Target, an archaeal peptidase C39 domain-containing protein (possibly just one domain of it): MKLKVPFYKQKNKNDCGPTALQMVLEYLGEPHSREELMNLVYSDKSGVTWTLGLARAATNLGFKTEFYTICLDFNPENYKLDYYKKEADGVSSVKGKLKRLKIESHNLGVQMGERSLTLEELLSKISKDCIPIILLDWSKIKGTDDFIGHFVVIVGYDNKNVYVHNQEFHNPGAFISIDRELFDEARKSNGTDEDIVYIHRK

Starting nanobody, numbered sequentially rather than by an antibody scheme: QVQLQESGGGLVQAGGSLRLSCAASGNSISNYNMGWYRQAPGKEREFVAAIDWEGLTFYADSVKGRFTISRDNAKNTVYLQMNSLKPEDTAVYYCASPSRGYWGQGTQVTVSS

Computed backbone of the complex, before any changes:
């Protein structure tokens, strides 16, 4: 199946999360500006895009959300990766900011699950009324070594492939086909915490 | 509004079979993703199987090869054929369309050794 999610390309290097959110919310019947979504996602002023921050932003706009991760708390293993060291450069108390984000998101009503989803269950939750944003290690998709965190929207699947909107700066594309095994590898890669957020139609 | 009613549960010996049915009323479910979920005493509810509106099926690893989900849109019904049942399959089984918020009341399946 393929869902007719609108496609937008990133305008700059740091808005892949808000752009993914924009595409999903418009599909679910409620267009929002990139600026509004940037403000909601970065309300803590850290400059760091958390997967949970995307859930909080959608929940602030009245959408029901589910967030799944294998590590709900601060994961220090991620910060052994150069990607996360660079992202955290100049950001004080990253651990404290994540803790506040978790508390705020829980109080707003984000449904949180700390567990691994199989690819089967992950895909089974997608419907015309429920669209996920997922964190992938894009280095696996590109065939390179160094972890690259990237948010994409899952817009379809079949027996062999997962289809995503890739809003990235350099090689954007709608309905990019990814082999199921490669997709499963990229979403489970060290550094992703298997993060996914599902956003439900109002 | 959709109402879901499960049937076909019961007591069965290990290695046996059961077929669960989920009859929907109030509206057609032909455009919905439908699934089976189960909850054993003292455990969280877990995914068992799902079938999308185009007929593509999904299974939990613990039931793959033993259980088969199917749908009959003309009868507005979803089925779960459960073969080679094990004591760990003992649970209340729920039919659902979770993205729509529709859940059945559940049917008990008990597998004795």
């Amino acid at each position: 199946m393929k869902l007719k999610v609108p496609f937008y390309k990133q305008k700059n290097k740091n808005d892949c999360g808000p752009t993914a959110l924009q595409m999903v919310l418009e599909y679910l019947g409620e267009p929002h500006s990139r600026e509004e979504l940037m403000n909601l996602v970065y309300s803590d002023k850290s400059g760091v895009t958390w997967t949970l921050g995307l859930a909080r932003a959608a929940t602030n706009l009245g959408f029901k959300t589910e967030f799944y991760t294998i590590c709900l708390d601060f994961n220090p293993e991620n910060y052994k990766l150069d990607y996360y060291k660079k992202e955290a450069d100049g950001v004080s108390s990253v651990k404290g900011k994540l803790k506040r984000l978790k508390i705020e998101s829980h109080n707003l009503g984000v449904q949180m699950g700390e567990r691994s989803l199989t690819l089967e269950e992950l895909l089974s939750k997608i419907s015309k009324d429920c669209i996920p944003i997922i964190l992938l290690d894009w280095s696996k998709i590109k065939g390179t070594d160094d972890f690259i965190g990237h948010f994409v929207v899952i817009v379809g699947y079949d027996n062999k492939n997962v289809y995503v909107h890739n809003q990235e700066f350099h090689n954007p594309g709608a309905f990019i086909s990814i082999d199921r095994e490669l997709f499963d590898e990229a979403r489970k890669s060290n550094g992703t915490d298997e993060d996914i957020v599902y956003i439900h139609r109002k | 509004q959709v109402q879901l009613q499960e049937s076909g549960g019961g007591l069965v010996q290990a290695g046996g079979s059961l077929r669960l049915s989920c009859a929907a009323s109030g509206n057609s479910i032909s455009n919905y993703n439908m699934g089976w979920y189960r909850q054993a005493p003292g455990k969280e509810r877990e995914f068992v199987a799902a079938i999308d509106w185009e007929g593509l099926t999904f299974y939990a690893d613990s039931v793959k090869g033993r259980f088969t989900i199917s749908r009959d849109n003309a009868k507005n019904t979803v089925y779960l054929q459960m073969n080679s049942l094990k004591p760990e399959d003992t649970a209340v089984y729920y039919c659902a369309s979770p993205s729509r918020g529709y859940w059945g009341q559940g049917t008990q399946v008990t597998v004795s050794s």

The site combines a target helix carrying Glu120, Glu121, Leu123, Ser124 and Lys125, the loop after it, a strand bearing Tyr157, and the N-terminal Met1. Every structure and binding outcome here is computed, not measured. Mutations are always in the nanobody, and each design is compared with the baseline, the best sequence so far.

Design 1 combines Asn31Lys, Leu56Pro and Tyr59Val. In CDR1, Asn31 grazes target Lys128. In CDR2, Leu56 rests against target Tyr157 and Asp158, and the Tyr59 backbone hydrogen-bonds to target Glu120. Predicted binding is much weaker, with no reliable placement of the nanobody. Proline may distort CDR2, but the three effects can't be separated.

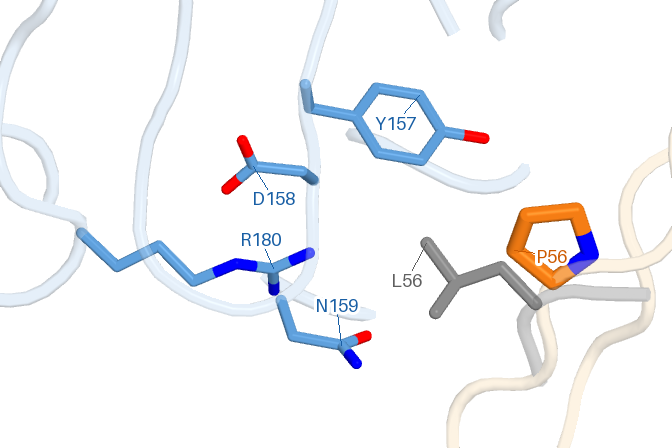
Leu56Pro near Tyr157 and Asp158, with the old side chain gray, the new one orange and target residues blue. Throughout, dashed lines are the polar contacts of just the one model drawn; the text follows the consensus of the predictions, so the two can differ.

Design 2 makes only Asn31Asp, at the residue that skims target Lys128. Predicted affinity decreases, and the binding mode becomes uncertain. You might expect an acid to suit a nearby lysine, and the contacts don't explain the loss.

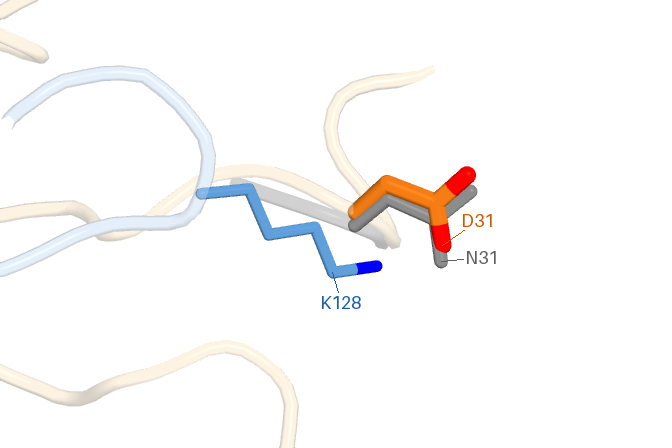
Asn31Asp beside target Lys128.

Design 3 carries Asn31Pro, Leu56Arg and Phe58Ser. Besides the Lys128 and Tyr157 contacts just described, this involves CDR2's Phe58, which lies against target Glu120, Leu123, Ser124 and Tyr157. The modelled interaction gets far weaker, and no dependable complex emerges. Swapping two hydrophobic side chains for polar ones plausibly strips away important packing.

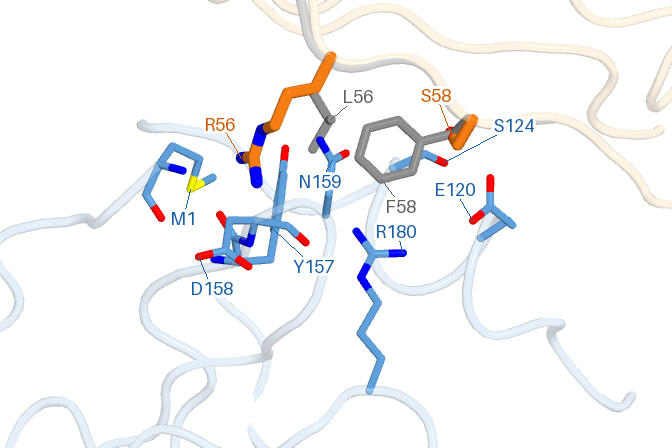
Phe58Ser and Leu56Arg overlaid on the baseline pose, near target Glu120, Ser124 and Tyr157.

Design 4 pairs Phe58Trp with Tyr59Asp, changing the ring between the target helix and Tyr157 and the residue whose backbone bonds to Glu120. This is computed to be strongly unfavorable, leaving the pose unresolved. Tryptophan may be too bulky, or aspartate may repel Glu120.

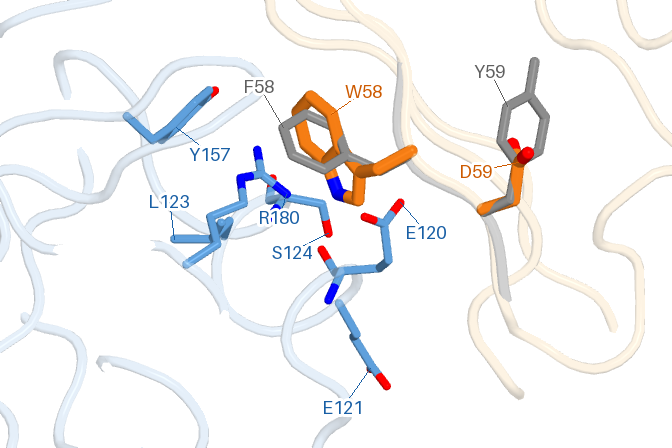
Phe58Trp and Tyr59Asp overlaid on the baseline pose, near target Glu120, Leu123 and Tyr157.

Design 5 is Thr57Lys, at a CDR2 residue that only brushes target Glu120. Predicted binding is essentially unchanged. The lysine stays just as peripheral, with no salt bridge, and the baseline remains the starting sequence.

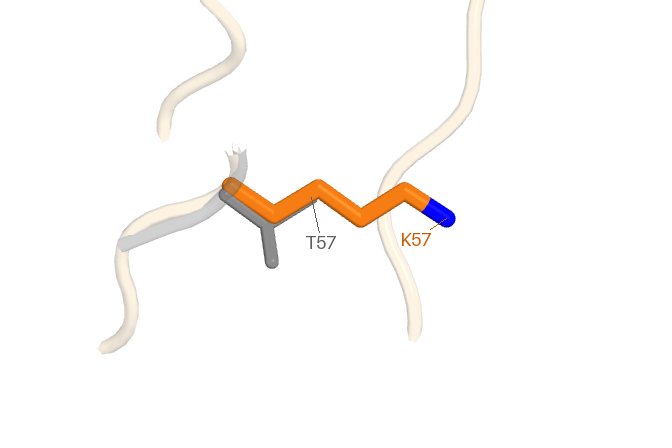
Thr57Lys, with no target residue close enough to draw.

Design 6 brings Ser28Thr, Trp53Thr and Gly101Asn. Ser28 in CDR1 and Gly101 in CDR3 have no lasting target contact, while Trp53 in CDR2 leans on target Met1, Leu3 and Lys128. Predicted affinity increases, and all three join the baseline. None of the new residues holds a steady contact, so the tryptophan's packing appears dispensable, but the source of the gain is unclear.

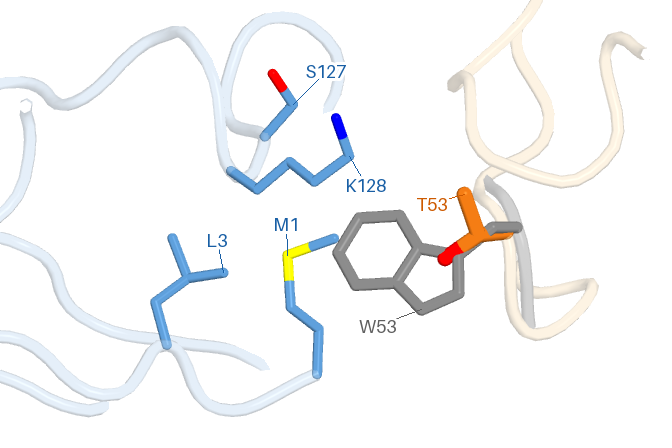
Trp53Thr near target Met1, Leu3 and Lys128.

Design 7 revisits Thr57Lys, at the fringe of target Glu120, and adds Pro98Ile, at a CDR3 residue with no stable contact. The modelled interaction gets stronger, and both are carried forward. Ile98 now sits against target Lys125. Elsewhere, nanobody Asn33, already bonded to the target's Ile126 backbone, also reaches the Ser124 backbone. Framework Tyr37 hydrogen-bonds to target Glu121 and framework Phe47 gains contact with Glu120, while CDR3's Arg100 leaves target Asp129.

Since Thr57Lys was neutral earlier, Pro98Ile is the likelier cause, though it is never tried alone. Isoleucine can cover the hydrocarbon stretch of a lysine, and removing proline may let CDR3 settle differently.

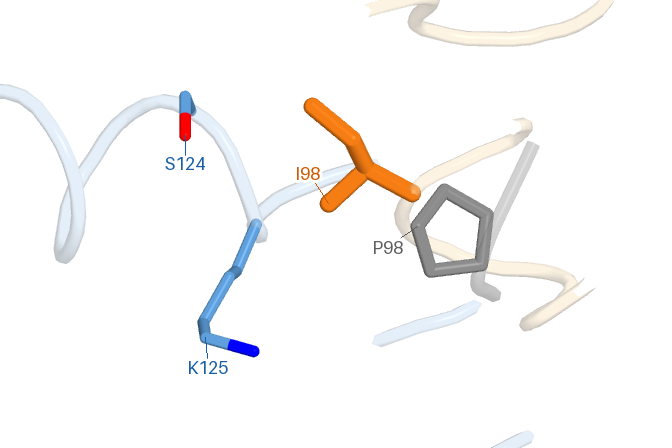
Pro98Ile beside target Ser124 and Lys125.

Design 8 is Arg100Asn. This arginine originally formed a salt bridge with target Asp129, but now has no persistent partner. Predicted binding is stronger, making this the baseline. Asn100 has no steady contact either, so any benefit is probably indirect, perhaps from shedding a long, unpaired charge.

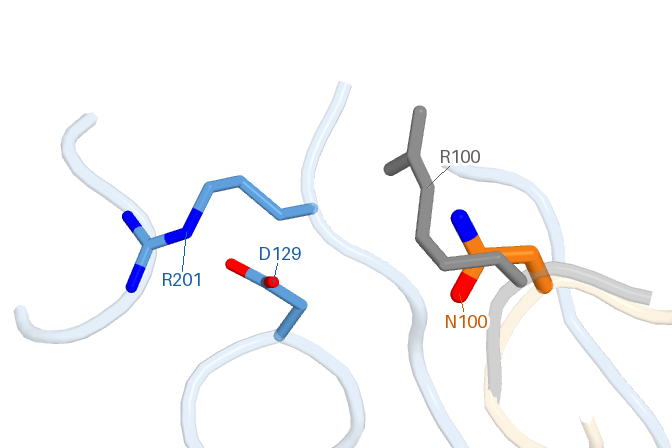
Arg100Asn near target Asp129 and Arg201.

Design 9 tries Leu56Tyr, Ser99Arg and Asn100Gln. In this baseline, Leu56 touches target Tyr157, the backbone of CDR3's Ser99 hydrogen-bonds to target His200, and Asn100 is free. Predicted affinity decreases. Tyr56 spreads over target Tyr157, Asp158 and Asn159 and hydrogen-bonds to Arg180, and nanobody Asp52 picks up target Met1. Gln100 stays free, while Arg99 trades the backbone bond for glancing contacts. That loss may outweigh the tyrosine's larger footprint.

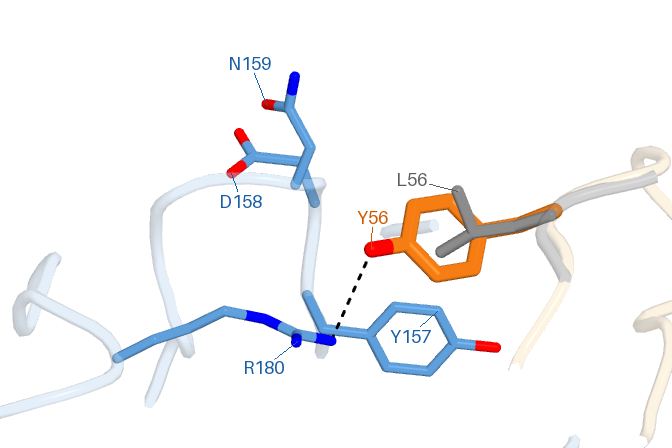
Leu56Tyr among target Tyr157, Asp158, Asn159 and Arg180.

Design 10 combines Leu56Ala and Phe58Tyr, at two residues that both contact target Tyr157. The pair is computed to be highly unfavorable, with no trustworthy pose. Alanine may leave a gap, or the added hydroxyl may not fit near target Leu123.

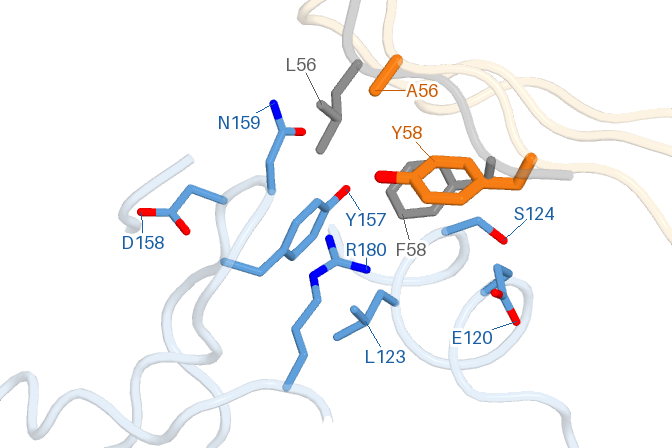
Phe58Tyr and Leu56Ala near target Leu123, Ser124 and Tyr157.

Design 11 has Glu54Gln, Tyr59Phe and Ser99Thr. CDR2's Glu54 lies against target Met1, and the other two make backbone bonds to target Glu120 and His200, respectively. Predicted binding stays about level, so the baseline stands. Gln54 lets go of Met1, and Thr99 contacts target Ser127 in place of His200. Phe59 keeps the Glu120 bond, as you would expect when only a side-chain hydroxyl is removed.

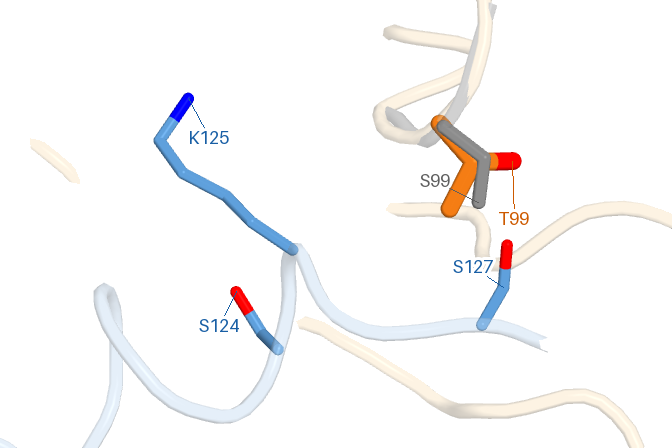
Ser99Thr near target Ser124, Lys125 and Ser127.

Design 12 isolates Leu56Pro, replacing the leucine that rests on target Tyr157. The modelled interaction gets much weaker. Pro56 hardly reaches the tyrosine, and nanobody Glu54 loses target Met1. Proline probably both covers less of the ring and bends CDR2 out of shape.

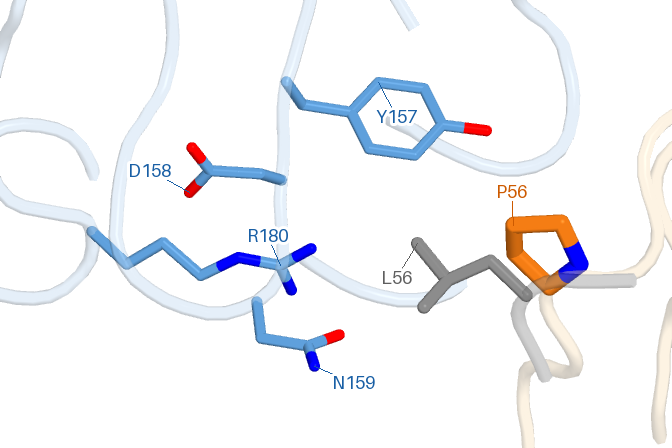
Leu56Pro beside target Tyr157 and Asp158.

Design 13 makes Asn33Tyr, Asp52Tyr and Asn100Val. Asn33 in CDR1 hydrogen-bonds to the target backbone at Ser124 and Ile126, Asp52 in CDR2 hydrogen-bonds to target Tyr157, and Asn100 has no regular partner. Predicted affinity falls sharply, and the nanobody can't be placed with confidence. Two large rings seem unlikely to reproduce the bonds of two short polar side chains.

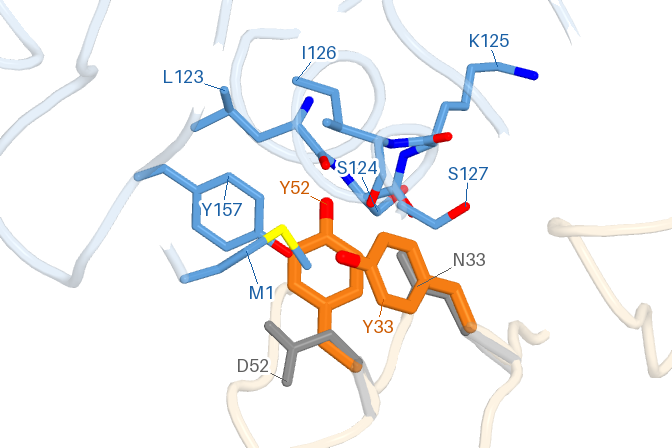
Asn33Tyr and Asp52Tyr overlaid on the baseline pose, near target Ser124, Ile126 and Tyr157.

Design 14 applies Asp52Gly, Ile98Ala and Ser99Arg, at residues that engage target Tyr157, Lys125 and His200, respectively. Predicted binding is far weaker. The nanobody adopts a different pose, with Gly52 just reaching target His106, Ala98 against Asn107, and Arg99 bonded backbone to backbone with Asn107. Losing several anchors at once presumably releases the original arrangement.

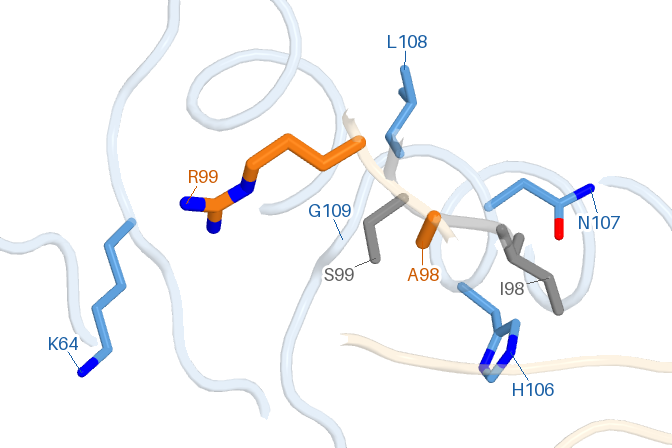
Ser99Arg and Ile98Ala near target His106 and Asn107, with the baseline nanobody overlaid on the new pose.

Design 15 pairs Asp52Ala with Asn101Val. Asp52 bonds to target Tyr157, whereas Asn101 just grazes target Lys64. The result is computed to be very unfavorable. Val101 stays marginal, near target Lys64 and Glu66. Ala52 can't make the side-chain hydrogen bond, and nanobody Glu54 leaves Met1 to bond with Tyr157 instead. The lost aspartate is the likelier cause, and the glutamate apparently can't stand in for it.

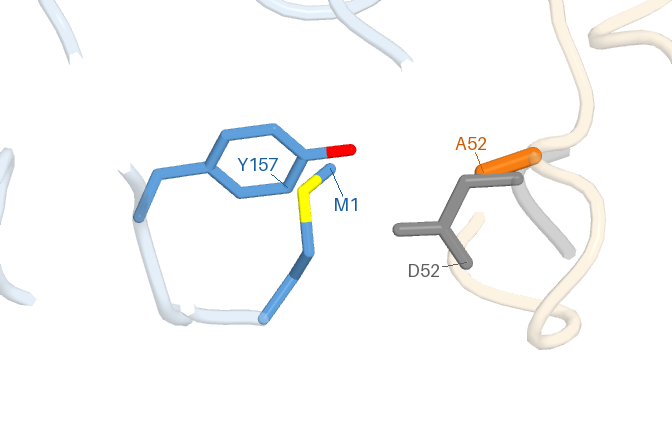
Asp52Ala near target Met1 and Tyr157.

Design 16 carries Asp52Tyr, Phe58Arg and Tyr59Arg, changing the bond partner of target Tyr157, the ring against the helix, and the backbone partner of Glu120. Predicted affinity drops steeply, with no convincing complex. Arginines might seem a match for the helix's glutamates, but any attraction probably can't repay the lost packing and hydrogen bond.

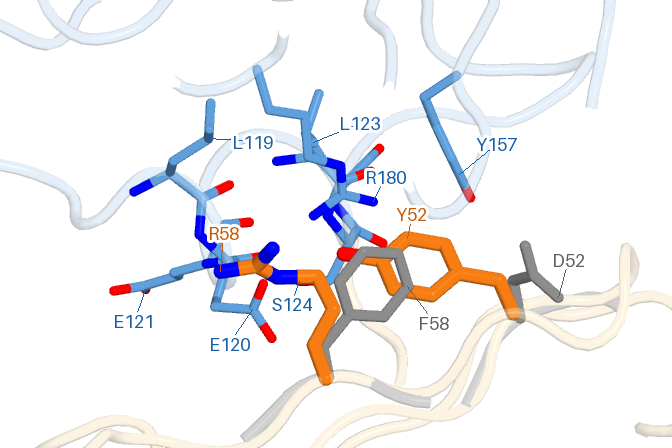
Phe58Arg and Asp52Tyr overlaid on the baseline pose, near target Glu120, Leu123 and Tyr157.

Design 17 combines Leu56Met and Ile98Asp, whose old side chains lie on target Tyr157 and Lys125. The modelled interaction gets far weaker, and the pose is uncertain. Methionine is the milder swap, which suggests that position 98 needs hydrophobic contact more than an opposite charge, though neither mutation is isolated.

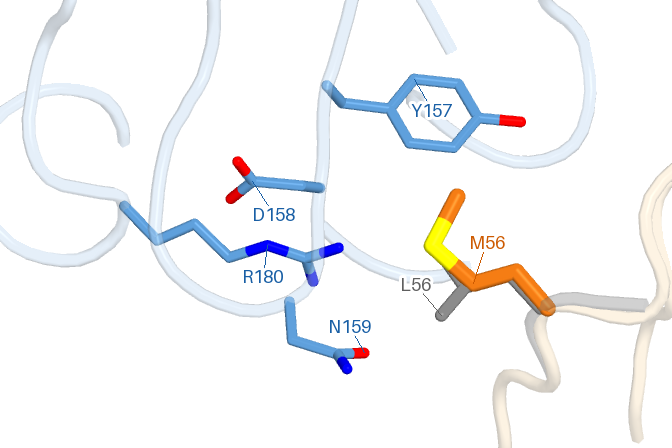
Leu56Met overlaid on the baseline pose, near target Tyr157 and Asp158.

The best overall is design 8, carrying Ser28Thr, Trp53Thr, Thr57Lys, Pro98Ile, Arg100Asn and Gly101Asn. Its interface is modelled with confidence, and its predicted binding is much stronger than that of the start.

Final sequence: QVQLQESGGGLVQAGGSLRLSCAASGNTISNYNMGWYRQAPGKEREFVAAIDTEGLKFYADSVKGRFTISRDNAKNTVYLQMNSLKPEDTAVYYCASISNNYWGQGTQVTVSS

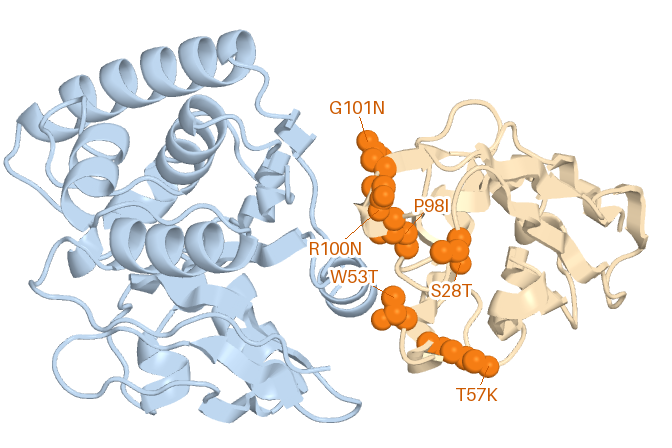
The final complex, with the target pale blue, the nanobody pale orange and side chains that differ from the start as orange spheres.

For this target, the predictions favor a nanobody that holds the Glu120 to Lys125 helix and Tyr157 together. Around Tyr157, that means a short hydrogen-bonding side chain at nanobody position 52 (Asp), a branched hydrophobe at 56 (Leu) and a plain aromatic ring at 58 (Phe). Along the helix, they favor Asn33 for backbone hydrogen bonds, framework Tyr37 and Phe47 against the glutamates, and a hydrophobe such as Ile98 on Lys125. Position 59 bonds through its backbone and tolerates Tyr or Phe, position 99 seems to suit Ser or Thr, and position 100 does better with Asn than Arg. Nanobody contacts with Met1 look less important.

The clearest things to avoid are proline at 56 and aspartate at 31. Replacing Asp52 or Phe58, or putting arginine at 99, also accompanies weaker predicted binding every time, though always alongside other mutations. An opposite charge nearby or a larger footprint is not enough by itself to expect a gain.